Mutating a minibinder against a Sphingobacteriaceae NUDIX hydrolase

The target was a NUDIX hydrolase from Sphingobacteriaceae: MQNYNIYINEKALIITSVVNNQVEKAQIIDGQHFDLSKFYDEILERKEDHFYILSDNPEETFNELTKTVKIIEAAGGLVESAKETFLFIKRLGKWDLPKGKLEEDEVIEETAVREVEEECGVVVNKLNQKITDTYHMYKMKDQVILKITYWYSMSVDEETELTPQTEEDITEARWLGKSEWSMVFENTYPSILEVLKKSGATN

The starting binder was: GRKVTVRVPVTSDDLSEILRAIARAIRAAAREHPELADLLSIEVDLREVARAAEEGTPVTVTVINEDGTETEVELRLERVS

Co-folded model of the target and the binder:
């Protein structure tokens, strides 16, 4: 069953049909009178990190709730080399994956590849399968924005020298083997953890 | 303050269905209980709710309002056919 995890800093609003009973305490939200834009301000003052909206149809609920916020779309990728290393960037002090906003009239898959190539200075040899979408919210100029990022698996034939796009605040780009991912897990965004998990690469 | 008791019709053994029924029942009760009118979230102990539903015993949850104030609510989980 599909979940919609909407991240706000380290917190999450989880729209789902099933609660995991291994969690001891849960914050349950009645989604019927829920205002997502108002929730953004309220959640930041709470000590709890995870909030649940239980729905028989999480997709329908997500679509209804997000009508009230401005949506910005982005695309990016998890790039694997033939040496089983993966391309990560470091931006604003945290590990991240390359991604960027869709341009007008751009096909999503083209955005994903273009942003990877621009931000890291690589040539993607193959666009592989869709991994997942991720959702996070932020506020800009008093407007609450939902960013939807479309994530794809990608391959390069060989590791090349990386040229991080410093004008995008990317200070580092690296090829990391899975044995090095502990440093990523310790200093990344919740949405990136989701991408890595859903890619199957953390198994 | 005053203890609020809410009767919750339960038609399923599925915990997620029970939790949805709880949320609906508390929202409906809010029309008669001003301390519930600004409900933001309901804090539940999932094992206690599951046990209460199985045993037919009351369970207490905490309603948390938008301003952070809290009200304890006693749930009476009632099987219906």
């Amino acid at each position: 069953m599909q979940n919609y995890n909407i991240y706000i800093n380290e917190k999450a609003l989880i729209i789902t049909s099933v609660v995991n009973n291994q969690v001891e305490k849960a914050q349950i939200i009645d989604g019927q009178h829920f205002d997502l834009s108002k929730f953004y301000d309220e959640i930041l003052e709470r000590k709890e990190d995870h909030f649940y909206i239980l729905s028989d149809n999480p997709e329908e609920t997500f679509n209804e709730l997000t009508k009230t916020v401005k949506i910005i779309e982005a695309a990016g990728g998890l790039v694997e080399s033939a040496k089983e290393t993966f391309l990560f960037i470091k931006r604003l002090g945290k590990w991240d994956l390359p991604k960027g906003k869709l341009e007008e009239d751009e096909v999503i898959e083209e955005t994903a590849v273009r942003e990877v190539e621009e931000e890291c200075g690589v040539v993607v040899n193959k666009l592989n399968q869709k991994i997942t979408d991720t959702y996070h919210m932020y506020k800009m100029k008093d407007q609450v924005i939902l960013k939807i990022t479309y994530w794809y698996s990608m391959s390069v034939d060989e590791e090349t020298e990386l040229t991080p796009q410093t004008e995008e605040d990317i200070t580092e780009a690296r090829w990391l083997g899975k044995s090095e991912w502990s440093m990523v897990f310790e200093n990344t965004y919740p949405s990136i953890l989701e991408v890595l998990k859903k890619s199957g690469a953390t198994n | 303050g005053r203890k609020v008791t809410v009767r919750v019709p339960v038609t399923s053994d599925d915990l997620s269905e029970i939790l949805r029924a709880i949320a609906r029942a508390i929202r409906a009760a809010a029309r008669e209980h001003p301390e519930l009118a600004d409900l933001l979230s309901i804090e539940v102990d999932l094992r206690e709710v599951a046990r209460a539903a199985e045993e037919g015993t009351p369970v207490t949850v905490t309603v948390i309002n938008e301003d952070g104030t809290e009200t304890e609510v006693e749930l009476r989980l009632e099987r219906v056919s």

All structures and effects on binding were computed, not measured by experiment.

Taken on its own, the first design, S41L+I64E, appeared binding-neutral in the prediction. Binder strand position 41 traded a hydrogen bond to target Q27 for packing on I29. E64 formed a salt bridge with target R46 but lay near the like-charged E42, so gains and costs may have cancelled. The starting binder was kept.

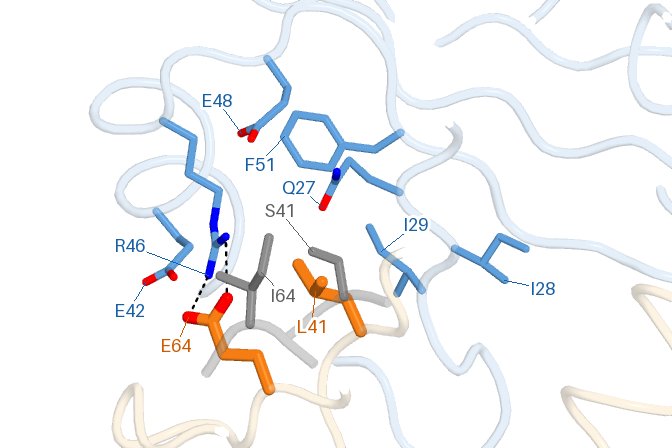
S41L+I64E near target Q27, I29, E42 and R46, with old side chains gray, new ones orange and target residues blue. In every panel, a dashed line is a polar contact in that particular model; some don't hold up in repeat predictions, and the text doesn't count them.

For L19F+L46D, predicted affinity fell sharply, and no reliable binding pose emerged. The two helical leucines had rested on target V19, L54 and A26. Extra bulk or a charge may have suited this nonpolar surface poorly.

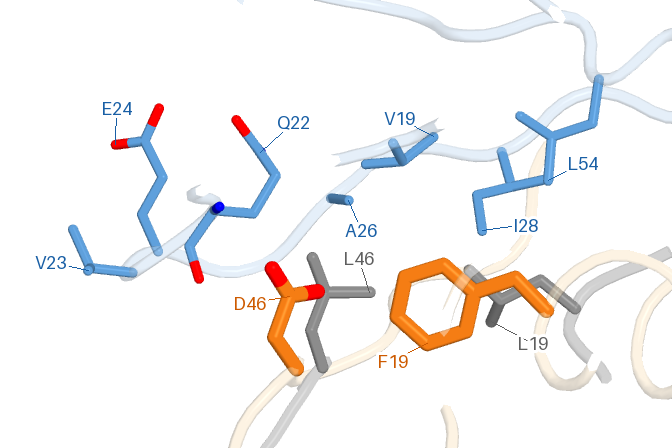
L19F+L46D near target V19, A26 and L54.

With S16N+L40H included, the binder was expected to fall far behind the starting design. N16 kept the hydrogen bond to the target's V19 backbone, while H40 exchanged packing on target F39 and R46 for hydrogen bonds to D30 and E42. Those bonds perhaps failed to repay the lost packing.

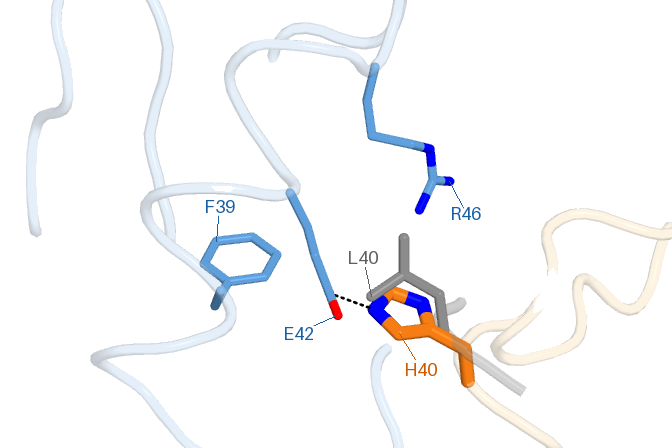
L40H near target F39, E42 and R46.

Binding was modelled for D45N+E54R, which helped, giving a new best design so far. Binder loop position 45 only grazed target E24 before and after, and helix position 54 made no lasting contact. The contacts did not explain the gain, though shedding negative charge near an acidic surface may have contributed.

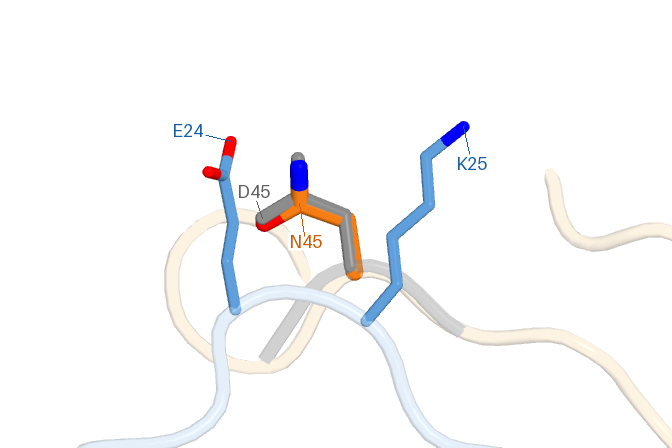
D45N near target E24 and K25.

Added to that design, R20I+L46W appeared to disfavor computed binding. I20 still lay against target L54 but lost the salt bridge to D56. W46 reached further, to target I28 and Y52, yet gave up leucine's backbone bond with E24. Broader contact did not ensure a better design.

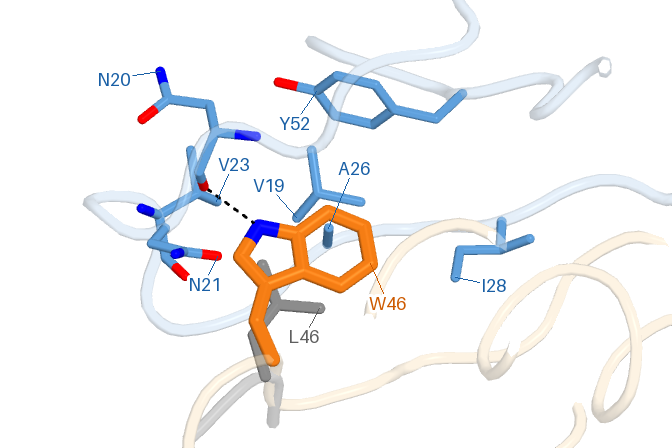
L46W near target V19, V23, I28 and Y52.

As for L15Y+S41V, predicted affinity weakened greatly. Y15 settled against target N21, while V41 replaced the hydrogen bond to target Q27 with packing, and binder V44 lost its packing on target I28. The missing bond alone seemed an insufficient reason, since the neutral S41L design had lacked it too.

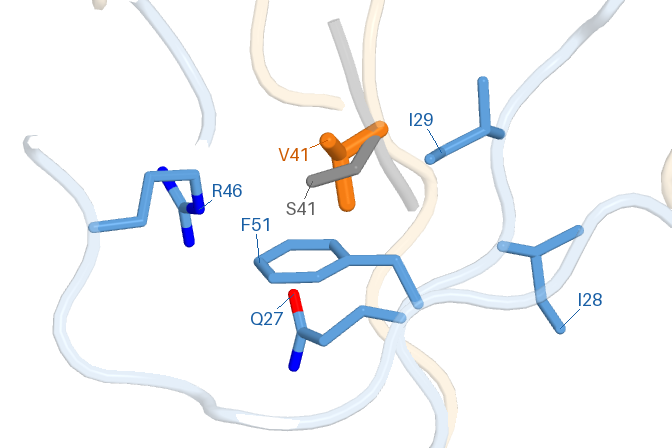
S41V near target Q27, I28 and I29.

Carrying L15S+E66D, the binder was expected to track the best design so far closely. Position 15 still only brushed target N21, and the shorter acid at loop position 66 kept both the salt bridge to target K38 and the like-charge approach to E42. Neither mutation was retained.

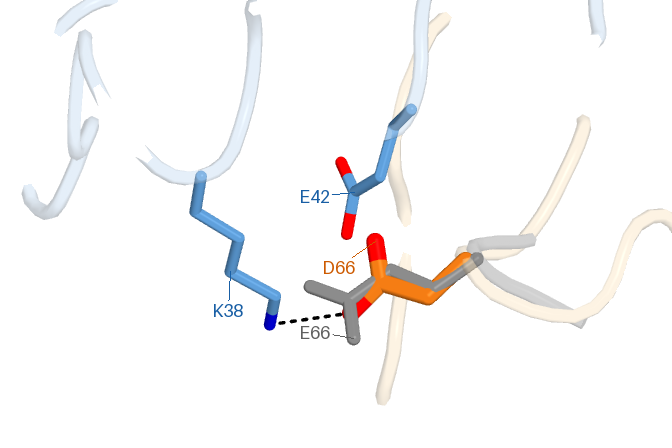
E66D near target K38 and E42.

Binding was computed for L40G+E66A, which hurt it badly. G40 gained a backbone bond with target D30 but lost the packing on R46, and A66 gave up the bridge to target K38. Glycine may also have loosened the binder's strand.

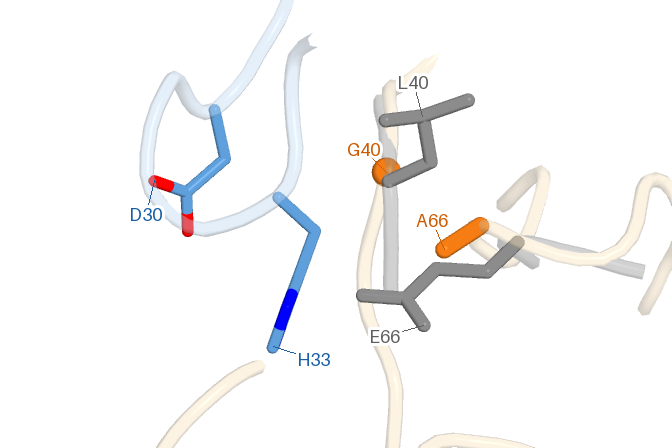
L40G+E66A near target D30 and H33, with the old binder laid onto the new pose.

Taken as a pair, R20Y+V44K appeared to strongly disfavor modelled binding, leaving no dependable pose. R20 had bridged to target D56, and V44 had paired with the backbone of target A26 while touching I28. Lysine plausibly put a charge into that hydrophobic contact.

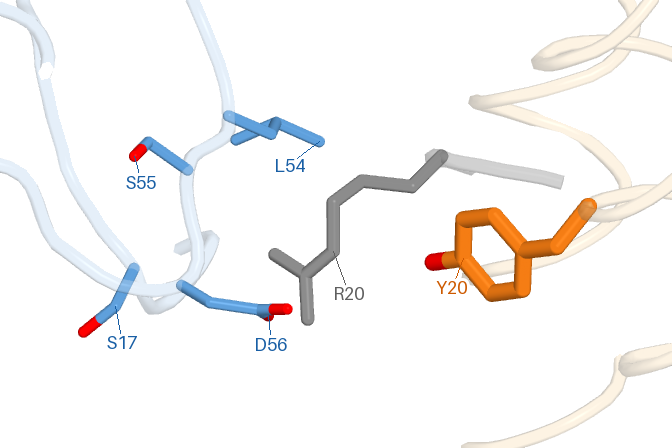
R20Y near target L54 and D56, with the variant laid onto the earlier pose.

With S16E+A37S, predicted affinity stayed about as it was, and neither mutation was kept. E16 held the hydrogen bond to the target's V19 backbone, lost the one to S17, and leaned on V18 and V19. Binder loop position 37 made no steady contact either way.

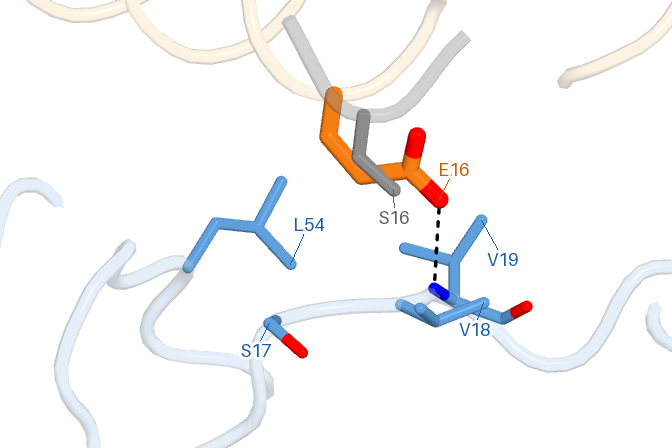
S16E near target S17, V18 and V19.

As long as R27H+E43L was included, the binder was predicted to trail the best design so far by a wide margin. H27, on the first helix, still touched target H33 but lost the salt bridge to D30. L43 removed a like-charge approach to target E48 but also the hydrogen bond to Q27. Either polar loss could have mattered.

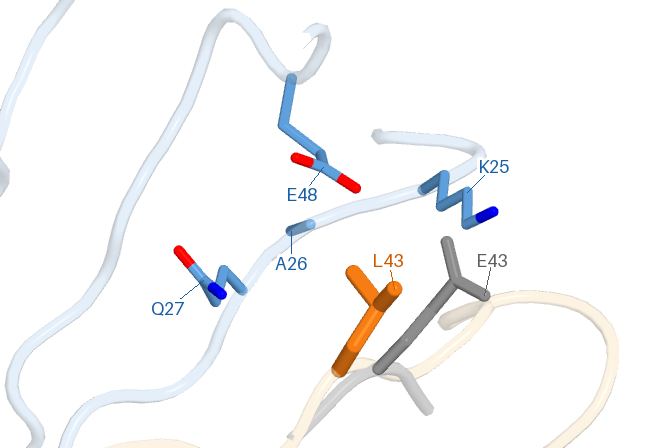
E43L near target K25, Q27 and E48.

Binding was modelled for R20E+E66D, which hurt it severely. E20 put an acid where arginine had paired with target D56, and D66 now hardly reached target K38. Since E66D had been tolerated earlier, the charge reversal was the likelier cause.

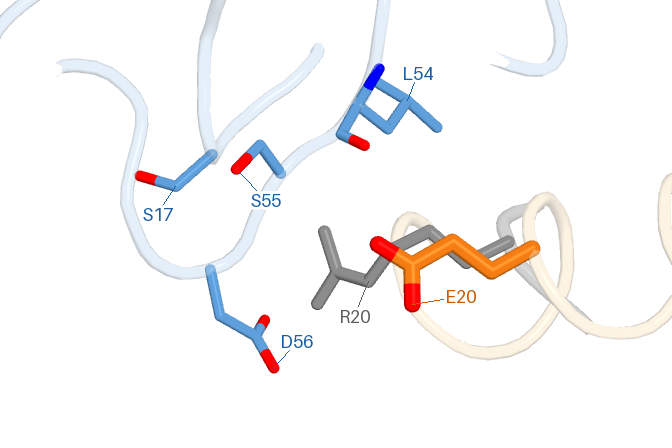
R20E near target L54, S55 and D56.

By itself, L15M+R20M appeared neutral for predicted binding and was not carried forward. M15 made no stable contact, while M20 lost the bridge to target D56 but stayed against L54. This suggested that a long, flexible side chain could manage without the charge.

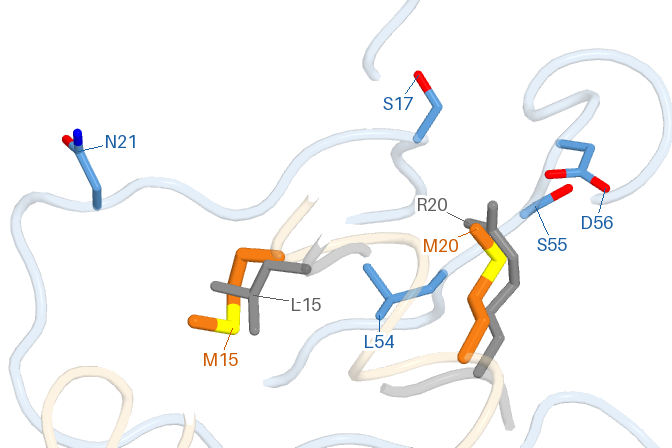
L15M+R20M near target N21, L54 and D56.

In the case of S16E+R20S, computed affinity dropped steeply, with no trustworthy pose. S16E had been tolerated before, which pointed to binder position 20: serine was probably too short to either cover target L54 or reach D56.

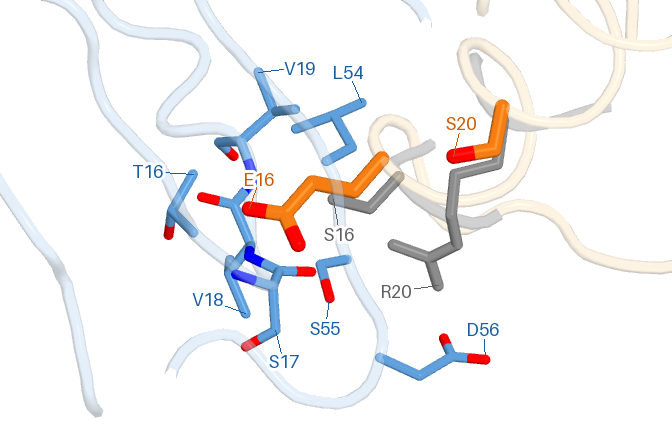
S16E+R20S near target V19, L54 and D56, with the variant laid onto the earlier pose.

With L46F+E66R included, the binder was predicted to outbind the best design so far, and replaced it. F46 kept leucine's packing on target V19, V23 and A26, added N21, I28 and Y52, and shifted its backbone bond from E24 to V23. R66 gave up target K38 but turned repulsion from E42 into a salt bridge. Fuller packing, better charge matching or both could have been responsible.

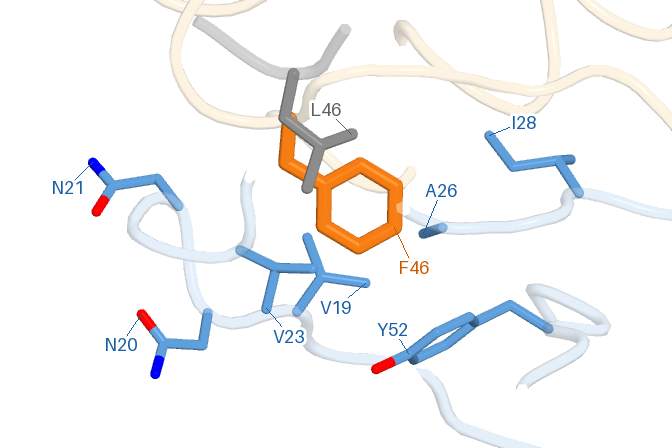
L46F near target V19, V23, A26, I28 and Y52.

Binding was computed for L40Q+E43W, which hurt it greatly. Like histidine earlier, Q40 swapped packing on target R46 for hydrogen bonds to D30 and E42. W43 spread over target K25, A26, Q27 and E48 without the hydrogen bond to Q27, and binder N45 lost hold of target E24, perhaps disturbed by the bulky ring.

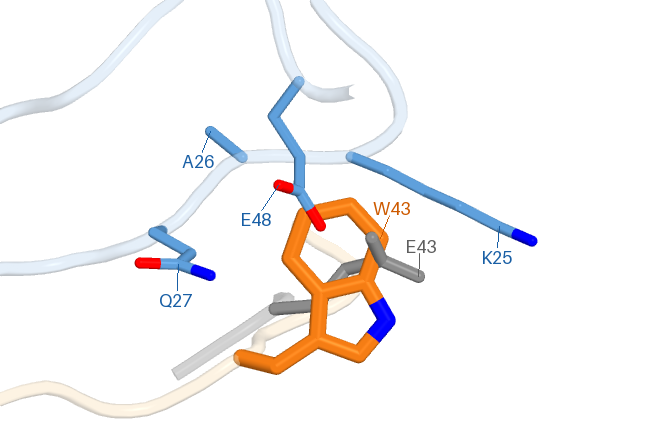
E43W near target K25, A26, Q27 and E48.

For L40K+E43V, predicted affinity improved, and both mutations were kept. K40 left target R46 and made the backbone bond with D30, as histidine, glycine and glutamine had, but added a salt bridge to E42. V43 lost the hydrogen bond to target Q27 and packed against Q27 and E48. Lysine's charge and valine's compact, strand-favoring shape may have set this pair apart, though neither was tested alone.

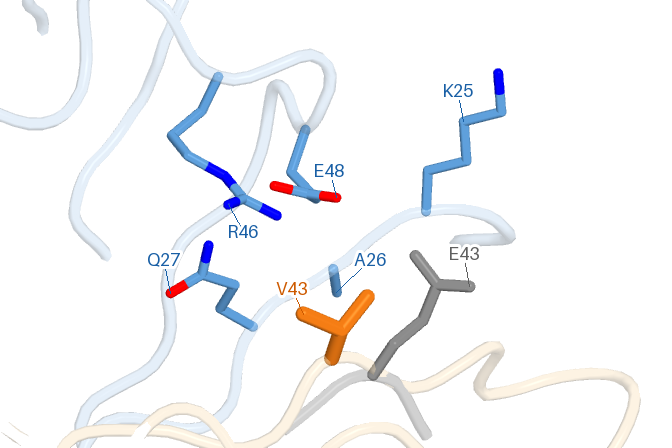
E43V near target Q27 and E48.

Taken together, L19M+R47H appeared to disfavor modelled binding. M19 shifted from target V19 to I28, where binder V44 lost its packing. H47, on the second helix, lost arginine's salt bridge to target E24. Either change might have accounted for the decline.

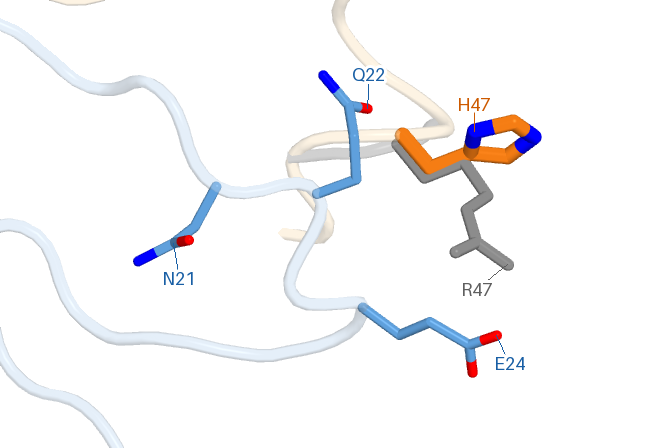
R47H near target Q22 and E24.

The best design overall carried L40K+E43V+D45N+L46F+E54R+E66R. It was predicted to bind far better than the start, with a confidently modelled interface. Its sequence was: GRKVTVRVPVTSDDLSEILRAIARAIRAAAREHPELADLKSIVVNFREVARAAREGTPVTVTVINRDGTETEVELRLERVS

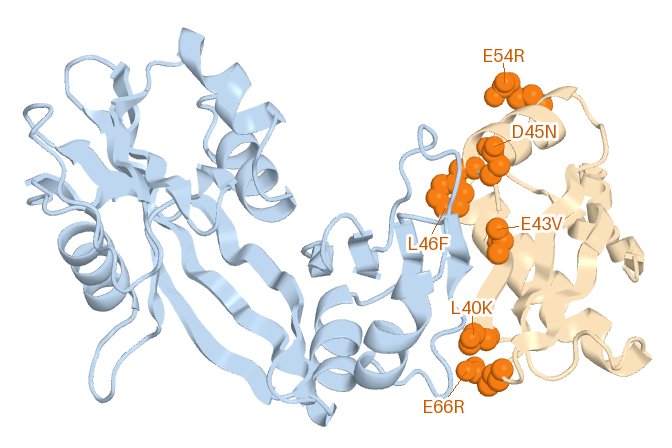
The final complex, with the target pale blue, the binder pale orange and side chains that differ from the start as orange spheres.

The predictions favored a binder strand whose positions 40, 42 and 44 paired with the backbone of target D30, I28 and A26. Around it they favored lysine at 40 facing target E42, compact valines at 43 and 44, and phenylalanine at 46 on the hydrophobic patch of target V19, V23, A26, I28 and Y52. Binder arginines at 20, 27, 47 and 66 met the target's acids: D56, D30, E24 and, in the final model, D30 again. Position 20 seemed to need a long side chain against target L54, and methionine also served.

Designs fared worse with an acid at binder position 20 or 46, serine at 20, lysine at 44, glycine, histidine or glutamine at 40, valine at 41, leucine or tryptophan at 43, or replacements for L19, R27 or R47. Because every mutation came in a pair, these single-position preferences remained inferences.